# Reviewing a nanobody against a TipAS antibiotic-recognition domain protein

The binder covers a mostly helical face of the target, a TipAS antibiotic-recognition domain-containing protein from Lachnospiraceae; the sequence shown may be one domain of it. This surface mixes greasy and aromatic side chains with lysines and acids, and short loops border it. The binder is a nanobody, numbered straight along the chain shown rather than by an antibody scheme.

Target sequence: MKNGKKHYIKTVSSEEMQKGYAKVVEWYGGKEQFLSVANNPISKEAAESYNQQFDNLLYKLAAKKVCSPDSSEVRELVSEYGFLMKQLSQIKKEHGLMVAQAQYYRNEKIKPMIDEKYGNGTAEFFAQAFEAFYKDK

Starting nanobody: EVQLVESGGGLVQAGGSLRLFCAASGFSENYLATAWLRQAPGKRREWVALIFEDGATLYADSVKDRFTISRDNAKNTVSLQMNSLKPEDTAIYFCARATRRGIFLWGQGTQVTVSS

Structure prediction before any mutation:
């Protein structure tokens, strides 16, 4: 029997671990932060409740589209969102996740869905608001 | 709302193999990765493996080189191939998503029992 799966699996696992660790650092700020979150998963019911709280904040933020994305009213709502993320998800640093969320709102498949839910131009406004707050942090 | 349903659990002898599946249904949400976690009787829930949107993977040390996580985006499924199973792998296995808001569990889990 010639080359089995053993060599490929070993090589891919090493490279996949490096890529996975890089993603963990990018989004969660480190392995320890990720393990803290992963070892304390919430129930489906709690997750649904948290998602409603986040969605309520996004509705409030959407109502401020006439404001600058860097205005004090907008910054306060973004700060509340980040604080809620830290508190409910038990993460220490939300910066990576919030920046990733801003890029998600600019995804061409996602942007129309956000705008349908929250109003025209809202996805870009969210992205700008999150970036404005977290670029200086 | 995305619903995740685990399947493929069962009874297997030590040294054997089993493949778990996680099927997603409903509206697709913003997510970072799909995860497998497990909980053995009397123990804390622990993560097992993750697969990210771009295909990158991460494994717990206890399952590295024995388990393989993979994804089929066309079928919106994630699977966990478990080889060289040991009695200490006995647990309820849960599928979950790591989202841009944290990690969530979505199902009741599937039982894996490894007899000696």
């Amino acid at each position: 029997m010639k080359n089995g799966k053993k060599h490929y699996i070993k090589t891919v696992s090493s490279e996949e671990m490096q890529k996975g660790y890089a993603k963990v650092v990018e989004w969660y700020g480190g392995k320890e932060q990720f393990l803290s979150v992963a070892n304390n998963p919430i129930s489906k019911e709690a997750a649904e409740s948290y998602n409603q709280q986040f969605d309520n904040l996004l509705y409030k933020l959407a109502a401020k589209k006439v404001c600058s994305p860097d205005s004090s009213e907008v910054r306060e709502l973004v700060s509340e969102y980040g604080f809620l993320m830290k508190q409910l998800s038990q993460i220490k640093k939300e910066h990576g996740l919030m920046v990733a969320q801003a890029q998600y709102y600019r995804n061409e498949k996602i942007k129309p869905m956000i705008d349908e839910k929250y109003g025209n131009g809202t996805a870009e406004f969210f992205a700008q608001a999150f970036e404005a707050f977290y670029k200086d942090k | 709302e995305v619903q995740l349903v685990e399947s493929g659990g069962g009874l297997v002898q030590a040294g054997g193999s089993l493949r778990l599946f996680c099927a997603a249904s409903g509206f697709s949400e913003n997510y970072l990765a799909t995860a497998w976690l497990r909980q053995a009787p009397g123990k804390r829930r622990e993560w097992v493996a993750l697969i990210f949107e771009d295909g990158a993977t991460l494994y717990a040390d206890s399952v590295k080189d024995r388990f393989t996580i993979s994804r089929d985006n066309a079928k919106n499924t994630v699977s966990l191939q478990m080889n060289s199973l040991k009695p200490e792998d006995t647990a309820i296995y849960f599928c979950a998503r790591a989202t841009r808001r944290g990690i969530f569990l979505w199902g009741q889990g599937t039982q894996v029992t490894v007899s000696s």

In the starting model, the binder's second loop (CDR2) lay over the target's Met17, Lys19, Gly20 and Lys23. Its third loop (CDR3) ran from Tyr104 past Asn51 and Asp55 to Phe34 and Ala38. Every structure and every outcome here was computed by a prediction model; none has been tested by experiment.

Each round altered the incumbent, the best design up to that point, and was judged against it.

## Round 1: Thr99 to Trp

Thr99, in CDR3, only grazed the target's Tyr28 and Leu97. The mutation put a large aromatic ring in place of a small polar side chain.

Thr99 to Trp was predicted to make binding no different, so the incumbent stayed. The pose shifted, and Trp99 lay against the target's Glu48 and Asn51. The binder's Arg100 gained a salt bridge with the target's Asp55, but Asn30 lost Tyr104 and Leu32 lost Trp27. Gains and losses may simply have offset each other.

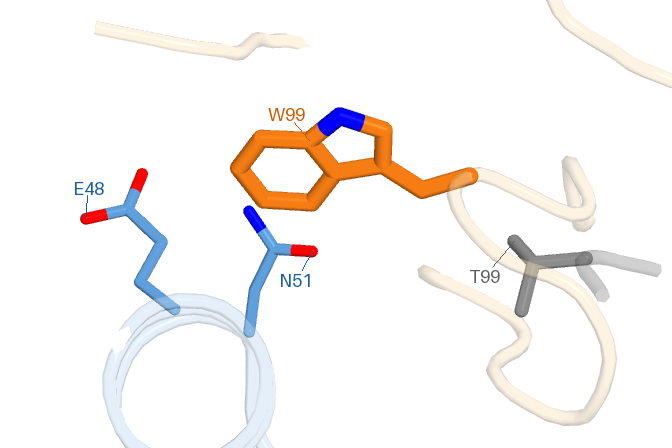
Thr99 to Trp near the target's Glu48 and Asn51, with the old side chain in gray, the new one in orange and the target's residues in blue. Only one of the repeated predictions is pictured each time, with dashes for its possible hydrogen bonds; some don't hold up in repeat predictions, and the text doesn't count them.

## Round 2: Leu50 to Phe and Phe52 to Arg

Both positions are in CDR2. Leu50 rested on the target's Phe34, while Phe52 covered Gly20 and Lys23. The mutations enlarged the first side chain and gave the second a positive charge.

The binder with Leu50 to Phe and Phe52 to Arg was expected to bind the target less avidly than the incumbent, which was kept. The model did not settle on a reliable placement, so there are no new contacts to read. Arg52 would have brought positive charge towards Lys23, a likely source of repulsion, but the pair was never separated.

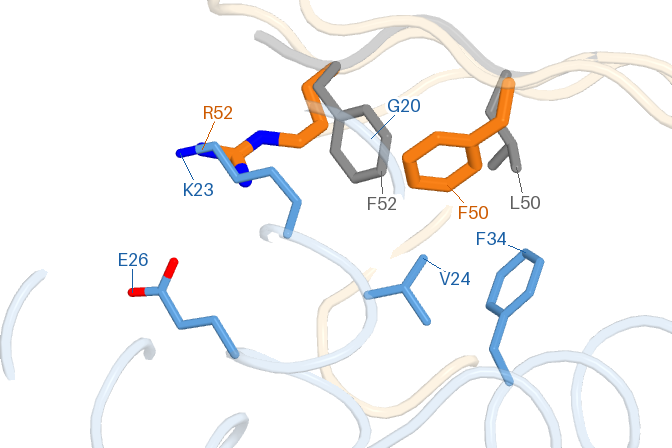
Leu50 to Phe and Phe52 to Arg, shown with the target's Gly20, Lys23, Val24 and Phe34.

## Round 3: Leu58 to Glu

Leu58, in CDR2, sat against the target's Met17. The mutation exchanged a greasy side chain for a negatively charged one.

The Leu58 to Glu variant was built from the incumbent. Toward the target, it was predicted to be the weaker binder, and it was dropped. Its interface was not modelled with confidence. The likely reason is polarity: a charged group is a poor partner for Met17.

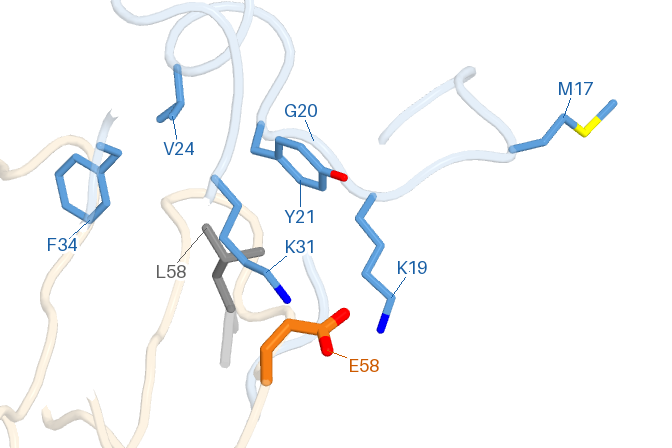
Leu58 to Glu, shown with the target's Met17, Gly20, Tyr21 and neighboring residues.

## Round 4: Gly55 to Ile

Gly55, in CDR2, had no lasting contact with the target. The mutation added a bulky, branched side chain where there had been none.

Gly55 to Ile was predicted to make binding weaker, and the incumbent stayed. The model gave no dependable pose, so the contacts do not explain the loss. The added bulk may have been hard to fit in the loop.

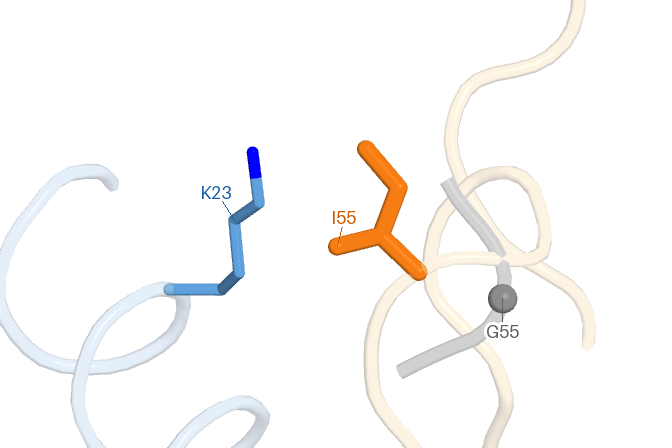
Gly55 to Ile, shown with the target's Lys23.

## Round 5: Asp54 to Asn and Thr99 to Asn

Asp54, in CDR2, formed a salt bridge with the target's Lys23. Thr99, in CDR3, again made only slight contact with Tyr28 and Leu97. Asn54 would keep roughly the size of Asp but not its charge; Asn99 would remain polar.

The binder with Asp54 to Asn and Thr99 to Asn was predicted to bind the target less avidly than the incumbent, which was retained. No trustworthy new contacts came out of the model. Losing the negative charge opposite Lys23 is a plausible cause, though the two mutations cannot be told apart here.

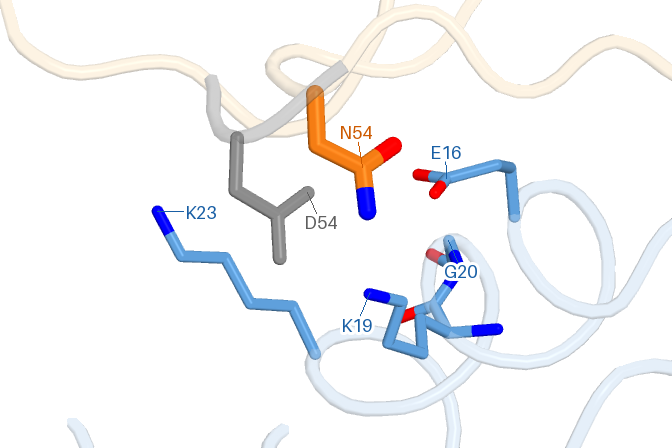
Asp54 to Asn, shown with the target's Glu16, Lys19, Gly20 and Lys23.

## Round 6: Phe27 to Gly

Phe27, in the first loop (CDR1), had no steady contact with the target. The mutation removed its whole aromatic side chain.

The Phe27 to Gly variant was built from the incumbent. Toward the target, it was predicted to be neither stronger nor weaker, and the incumbent stayed. Gly27 made no steady contact either. Elsewhere, the binder's Trp47 lost Ala38 and Ile103 lost Phe34. The level result fits a side chain that had little direct part in this interface.

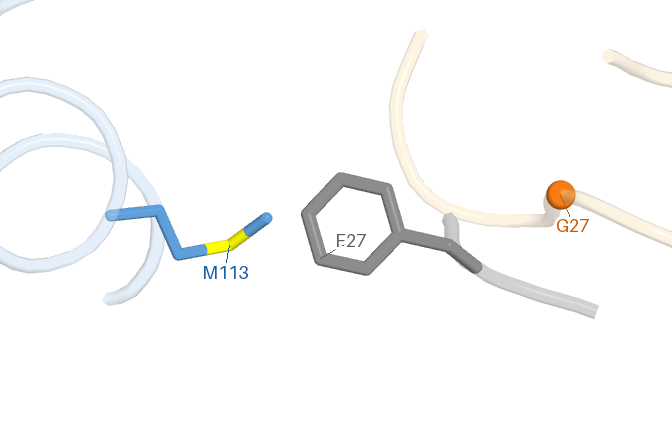
Phe27 to Gly, shown with the target's Met113.

## Round 7: Asn30 to Asp and Leu32 to Phe

Both positions are in CDR1. Asn30 lay against the target's Tyr104, and Leu32 against Trp27 and Tyr28. One mutation introduced a negative charge, the other an aromatic ring.

Asn30 to Asp with Leu32 to Phe was predicted to make binding no different, and the incumbent held. Asp30 stayed on Tyr104, while Phe32 touched Trp27 and Phe34. The pose shifted, costing the salt bridge between the binder's Asp54 and the target's Lys23, among other contacts. Both new side chains kept aromatic neighbors, which may have helped offset those losses.

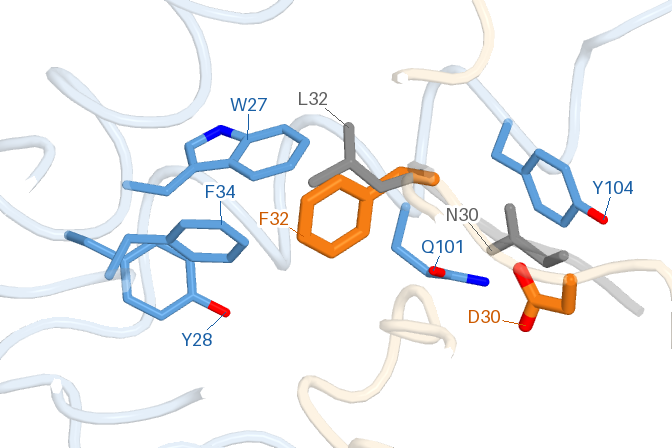
Asn30 to Asp and Leu32 to Phe, shown with the target's Trp27, Tyr28, Phe34 and Tyr104.

## Round 8: Ile103 to Met

Ile103, in CDR3, nestled against the target's Phe34, Val37 and Ala38. The mutation replaced a branched greasy side chain with a longer, unbranched one.

The binder with Ile103 to Met was predicted to bind the target as avidly as the incumbent, which was kept. Met103 touched the same three residues. The likely reason is that both side chains are hydrophobic and similar in bulk.

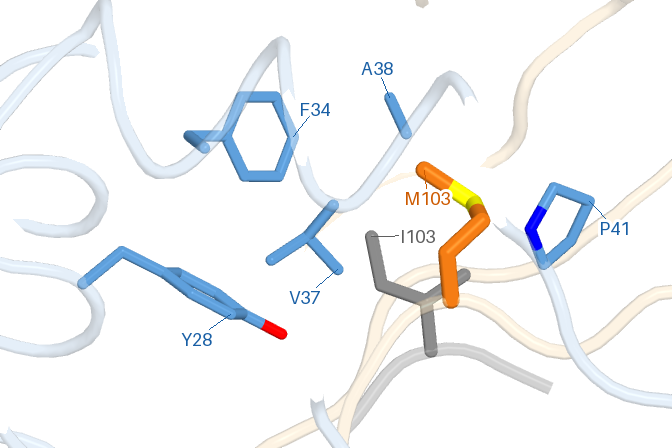
Ile103 to Met, shown with the target's Phe34, Val37 and Ala38.

## Round 9: Thr57 to Tyr and Phe104 to Arg

Thr57, in CDR2, made only light contact with the target's Glu16, Met17 and Gly20. Phe104, in CDR3, covered Ile42 and Ala47. The mutations gave the first position a larger aromatic side chain and the second a long, positively charged one.

The variant with Thr57 to Tyr and Phe104 to Arg was built from the incumbent. Toward the target, it was predicted to be the stronger binder, and it became the new incumbent. Tyr57 contacted Val12, Glu16 and Met17 and hydrogen-bonded to the backbone of Val12. The Arg104 side chain hydrogen-bonded to the backbone of Val37, Asn40 and Leu88. The pose also shifted. Added polar reach at both positions may have helped, but neither mutation can claim the gain alone.

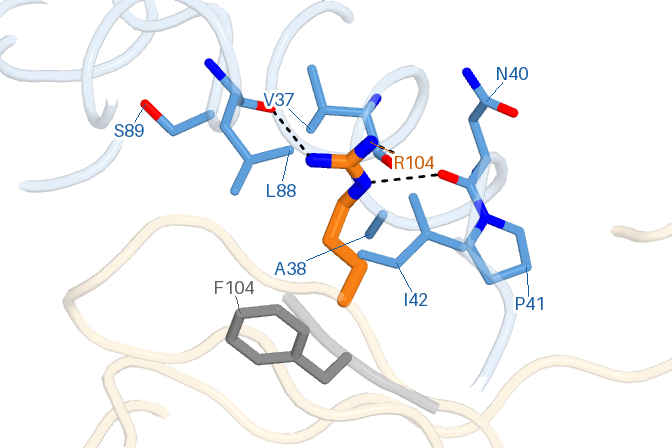
Phe104 to Arg, shown with the target's Val37, Asn40, Ile42 and Leu88.

## Round 10: Ala98 to Leu

Ala98, at the start of CDR3, had no steady target contact. The mutation extended a small greasy side chain into a larger one.

Ala98 to Leu was predicted to make binding stronger, and the variant was carried forward. Leu98 reached the target's Phe34. The binder's Glu29 also gained a salt bridge with Lys117, and Tyr57 a hydrogen bond to Ser14, while Asn30 lost its contact with Tyr104. Extra hydrophobic surface against Phe34 is the simplest explanation.

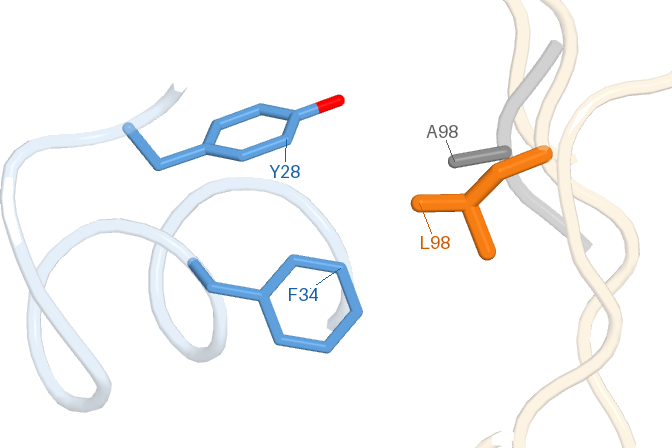
Ala98 to Leu, shown with the target's Tyr28 and Phe34.

## Round 11: Arg100 to Tyr

Arg100, in CDR3, lay along the target's Gln101 and Tyr104. The mutation traded a flexible, positively charged side chain for a neutral aromatic one.

The binder with Arg100 to Tyr was predicted to bind the target far less avidly than the incumbent, which stayed. Yet Tyr100 still touched Gln101 and Tyr104, and added Ala100. The neighboring Arg101 lost its side-chain hydrogen bond to the backbone of Asn51. Loss of the positive charge may have mattered, but the contacts do not account for so large a drop.

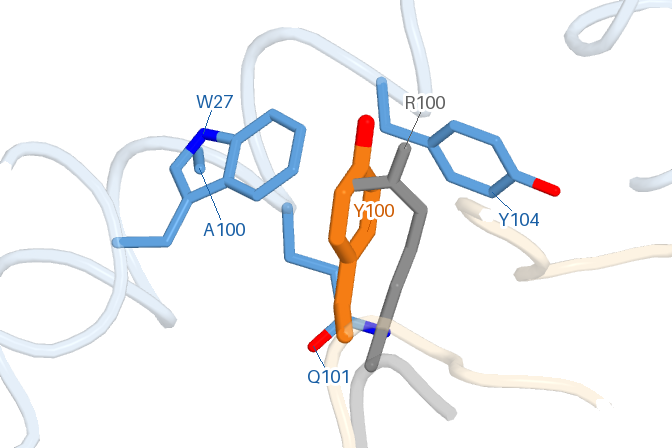
Arg100 to Tyr, shown with the target's Trp27, Ala100, Gln101 and Tyr104.

## Round 12: Tyr59 to Glu

Tyr59, in CDR2, just brushed the target's Met17. The mutation replaced an aromatic ring with a negative charge.

The Tyr59 to Glu variant was built from the incumbent. Toward the target, it was predicted to be neither stronger nor weaker, and it was not carried forward. Glu59 had no steady contact. Elsewhere, the binder's Arg45 gained a hydrogen bond to Asn39 and Phe52 reached Val24. The original contact was so light that losing it probably cost little.

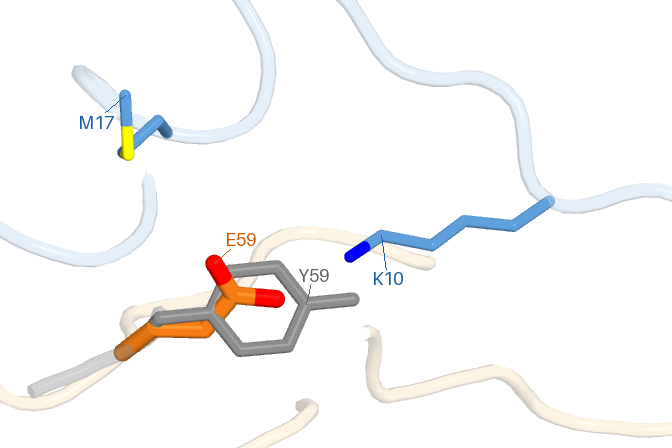
Tyr59 to Glu, shown with the target's Lys10 and Met17.

## Round 13: Arg100 to Pro

Arg100 still lay along the target's Gln101 and Tyr104. This mutation replaced it with a short, rigid, uncharged residue.

Arg100 to Pro was predicted to make binding far weaker, and the incumbent remained. The pose shifted: Pro100 touched Met85 and Gln101 but no longer Tyr104, and the binder's Arg101 again lost its hydrogen bond to the backbone of Asn51. As with Tyr100, the positive charge was gone, which may be part of the reason.

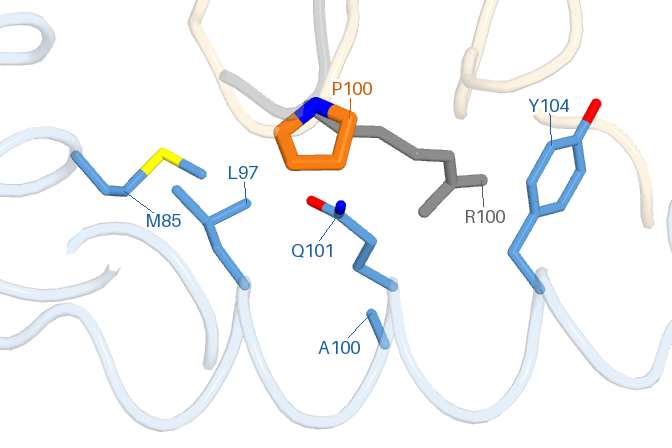
Arg100 to Pro, shown with the target's Met85, Gln101 and Tyr104.

## Round 14: Glu53 to Ile and Leu105 to Pro

Glu53, in CDR2, had a marginal contact with the target's Tyr104. Leu105, late in CDR3, rested on Ala47. The mutations removed a negative charge at one position and put a rigid residue at the other.

The binder with Glu53 to Ile and Leu105 to Pro was predicted to bind the target far less avidly than the incumbent, which was kept. The modelled interface was too uncertain to yield contacts. Proline's rigidity may have disturbed CDR3, but the pair leaves the cause open.

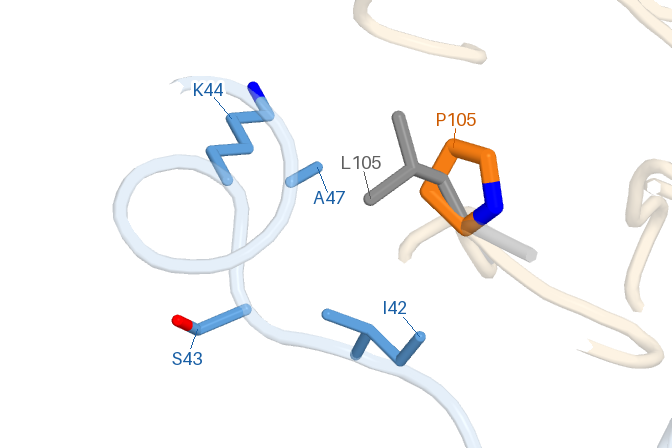
Leu105 to Pro, shown with the target's Ile42, Ser43, Lys44 and Ala47.

## Round 15: Ala33 to Leu

Ala33, in CDR1, had no steady target contact. The mutation lengthened a small greasy side chain.

The Ala33 to Leu variant was built from the incumbent. Toward the target, it was predicted to be the stronger binder, and it became the new incumbent. Leu33 settled against the target's Phe34, while Leu98 lost its contact there. The binder's Glu29 exchanged its salt bridge with Lys117 for one with Lys109, and Asn30 gained a hydrogen bond to Tyr104. A larger hydrophobic side chain beside Phe34 probably helped.

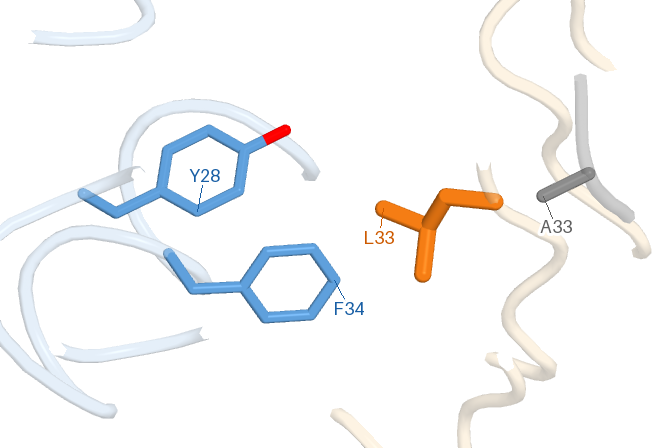
Ala33 to Leu, shown with the target's Tyr28 and Phe34.

## Round 16: Leu50 to Met and Asp54 to Tyr

Both positions are in CDR2. Leu50 now touched the target's Val24 and Phe34, and Asp54 held its salt bridge with Lys23. The first mutation kept a greasy side chain; the second swapped a negative charge for an aromatic ring.

Leu50 to Met with Asp54 to Tyr was predicted to make binding far weaker, and the incumbent stayed. No reliable pose emerged. Loss of the charge opposite Lys23 is again a reasonable suspect, although Met50 was present too.

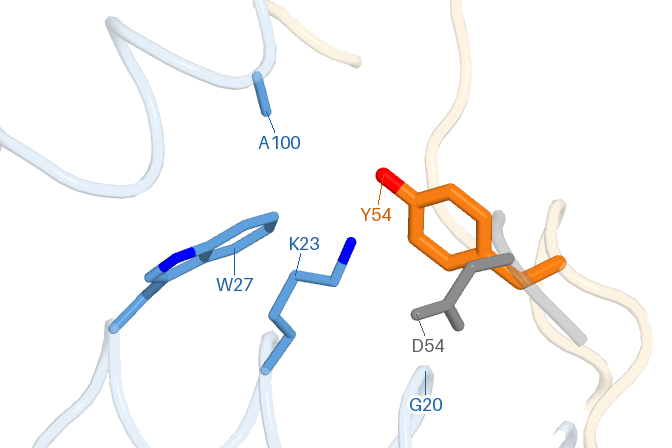
Asp54 to Tyr, shown with the target's Gly20, Lys23, Trp27 and Ala100.

## Round 17: Asn30 to Asp and Ala56 to Ile

Asn30, in CDR1, hydrogen-bonded to the target's Tyr104. Ala56, in CDR2, sat against Lys19. The mutations added a negative charge at the first position and greasy bulk at the second.

The binder with Asn30 to Asp and Ala56 to Ile was predicted to bind the target more avidly than the incumbent, and it was carried forward. Asp30 kept the hydrogen bond to Tyr104, and Ile56 touched both Lys19 and Lys23. The binder's Leu58 gained contacts with Met17 and Gly20, though Glu53 lost a salt bridge with Lys23. Ile56's broader contact is a plausible contributor, but the pair was not split.

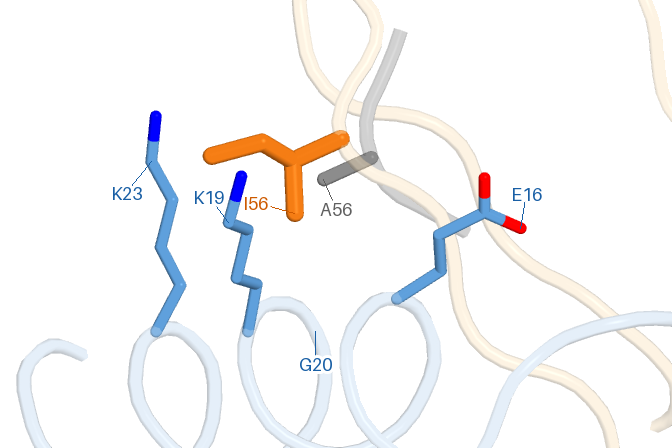
Ala56 to Ile, shown with the target's Glu16, Lys19, Gly20 and Lys23.

## The final design

The last variant was the best overall, predicted to bind far more strongly than the starting nanobody, with a confidently modelled interface. It carries Asn30 to Asp, Ala33 to Leu, Ala56 to Ile, Thr57 to Tyr, Ala98 to Leu and Phe104 to Arg.

Final nanobody: EVQLVESGGGLVQAGGSLRLFCAASGFSEDYLLTAWLRQAPGKRREWVALIFEDGIYLYADSVKDRFTISRDNAKNTVSLQMNSLKPEDTAIYFCARLTRRGIRLWGQGTQVTVSS

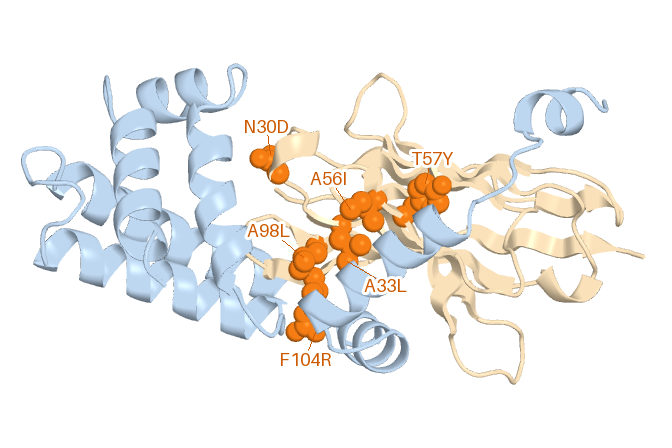
The whole final complex, with the target in pale blue, the binder in pale orange and the side chains changed from the start as orange spheres.

## What this target wants from a binder

Around the target's Phe34, the predictions favor filling space with hydrophobic side chains. Leu at binder positions 33 and 98 each helped on its own, although Leu98 ended up beside Ser89. Position 103 accepted Ile or Met equally well.

Opposite Lys23, they favor a negative charge at position 54. Both replacements lost that charge and scored worse, but each came with a second mutation. Nearby, position 58 should stay greasy against Met17, and Glu is best avoided. Tyr57 and Ile56 look useful beside Val12, Glu16 and the lysines, though each arrived in a pair. Position 59 seemed more forgiving, and Gly55 is best left alone.

In CDR3, Arg100 deserves protection: Tyr and Pro were both predicted to be far worse. Arg101, which pairs with the target's Asp55 and Asn51, was never varied, so its value is only inferred from its contacts. Arg104 appears well suited to the exposed backbone around Val37, Asn40 and Leu88, again with the credit shared. Pro at position 105 is a risk, not a proven fault.

In CDR1, position 30 can be Asn or Asp beside Tyr104. Phe27 looked dispensable at the start, but it touches Lys109, Ile110 and Met113 in the final model, so that tolerance may no longer hold.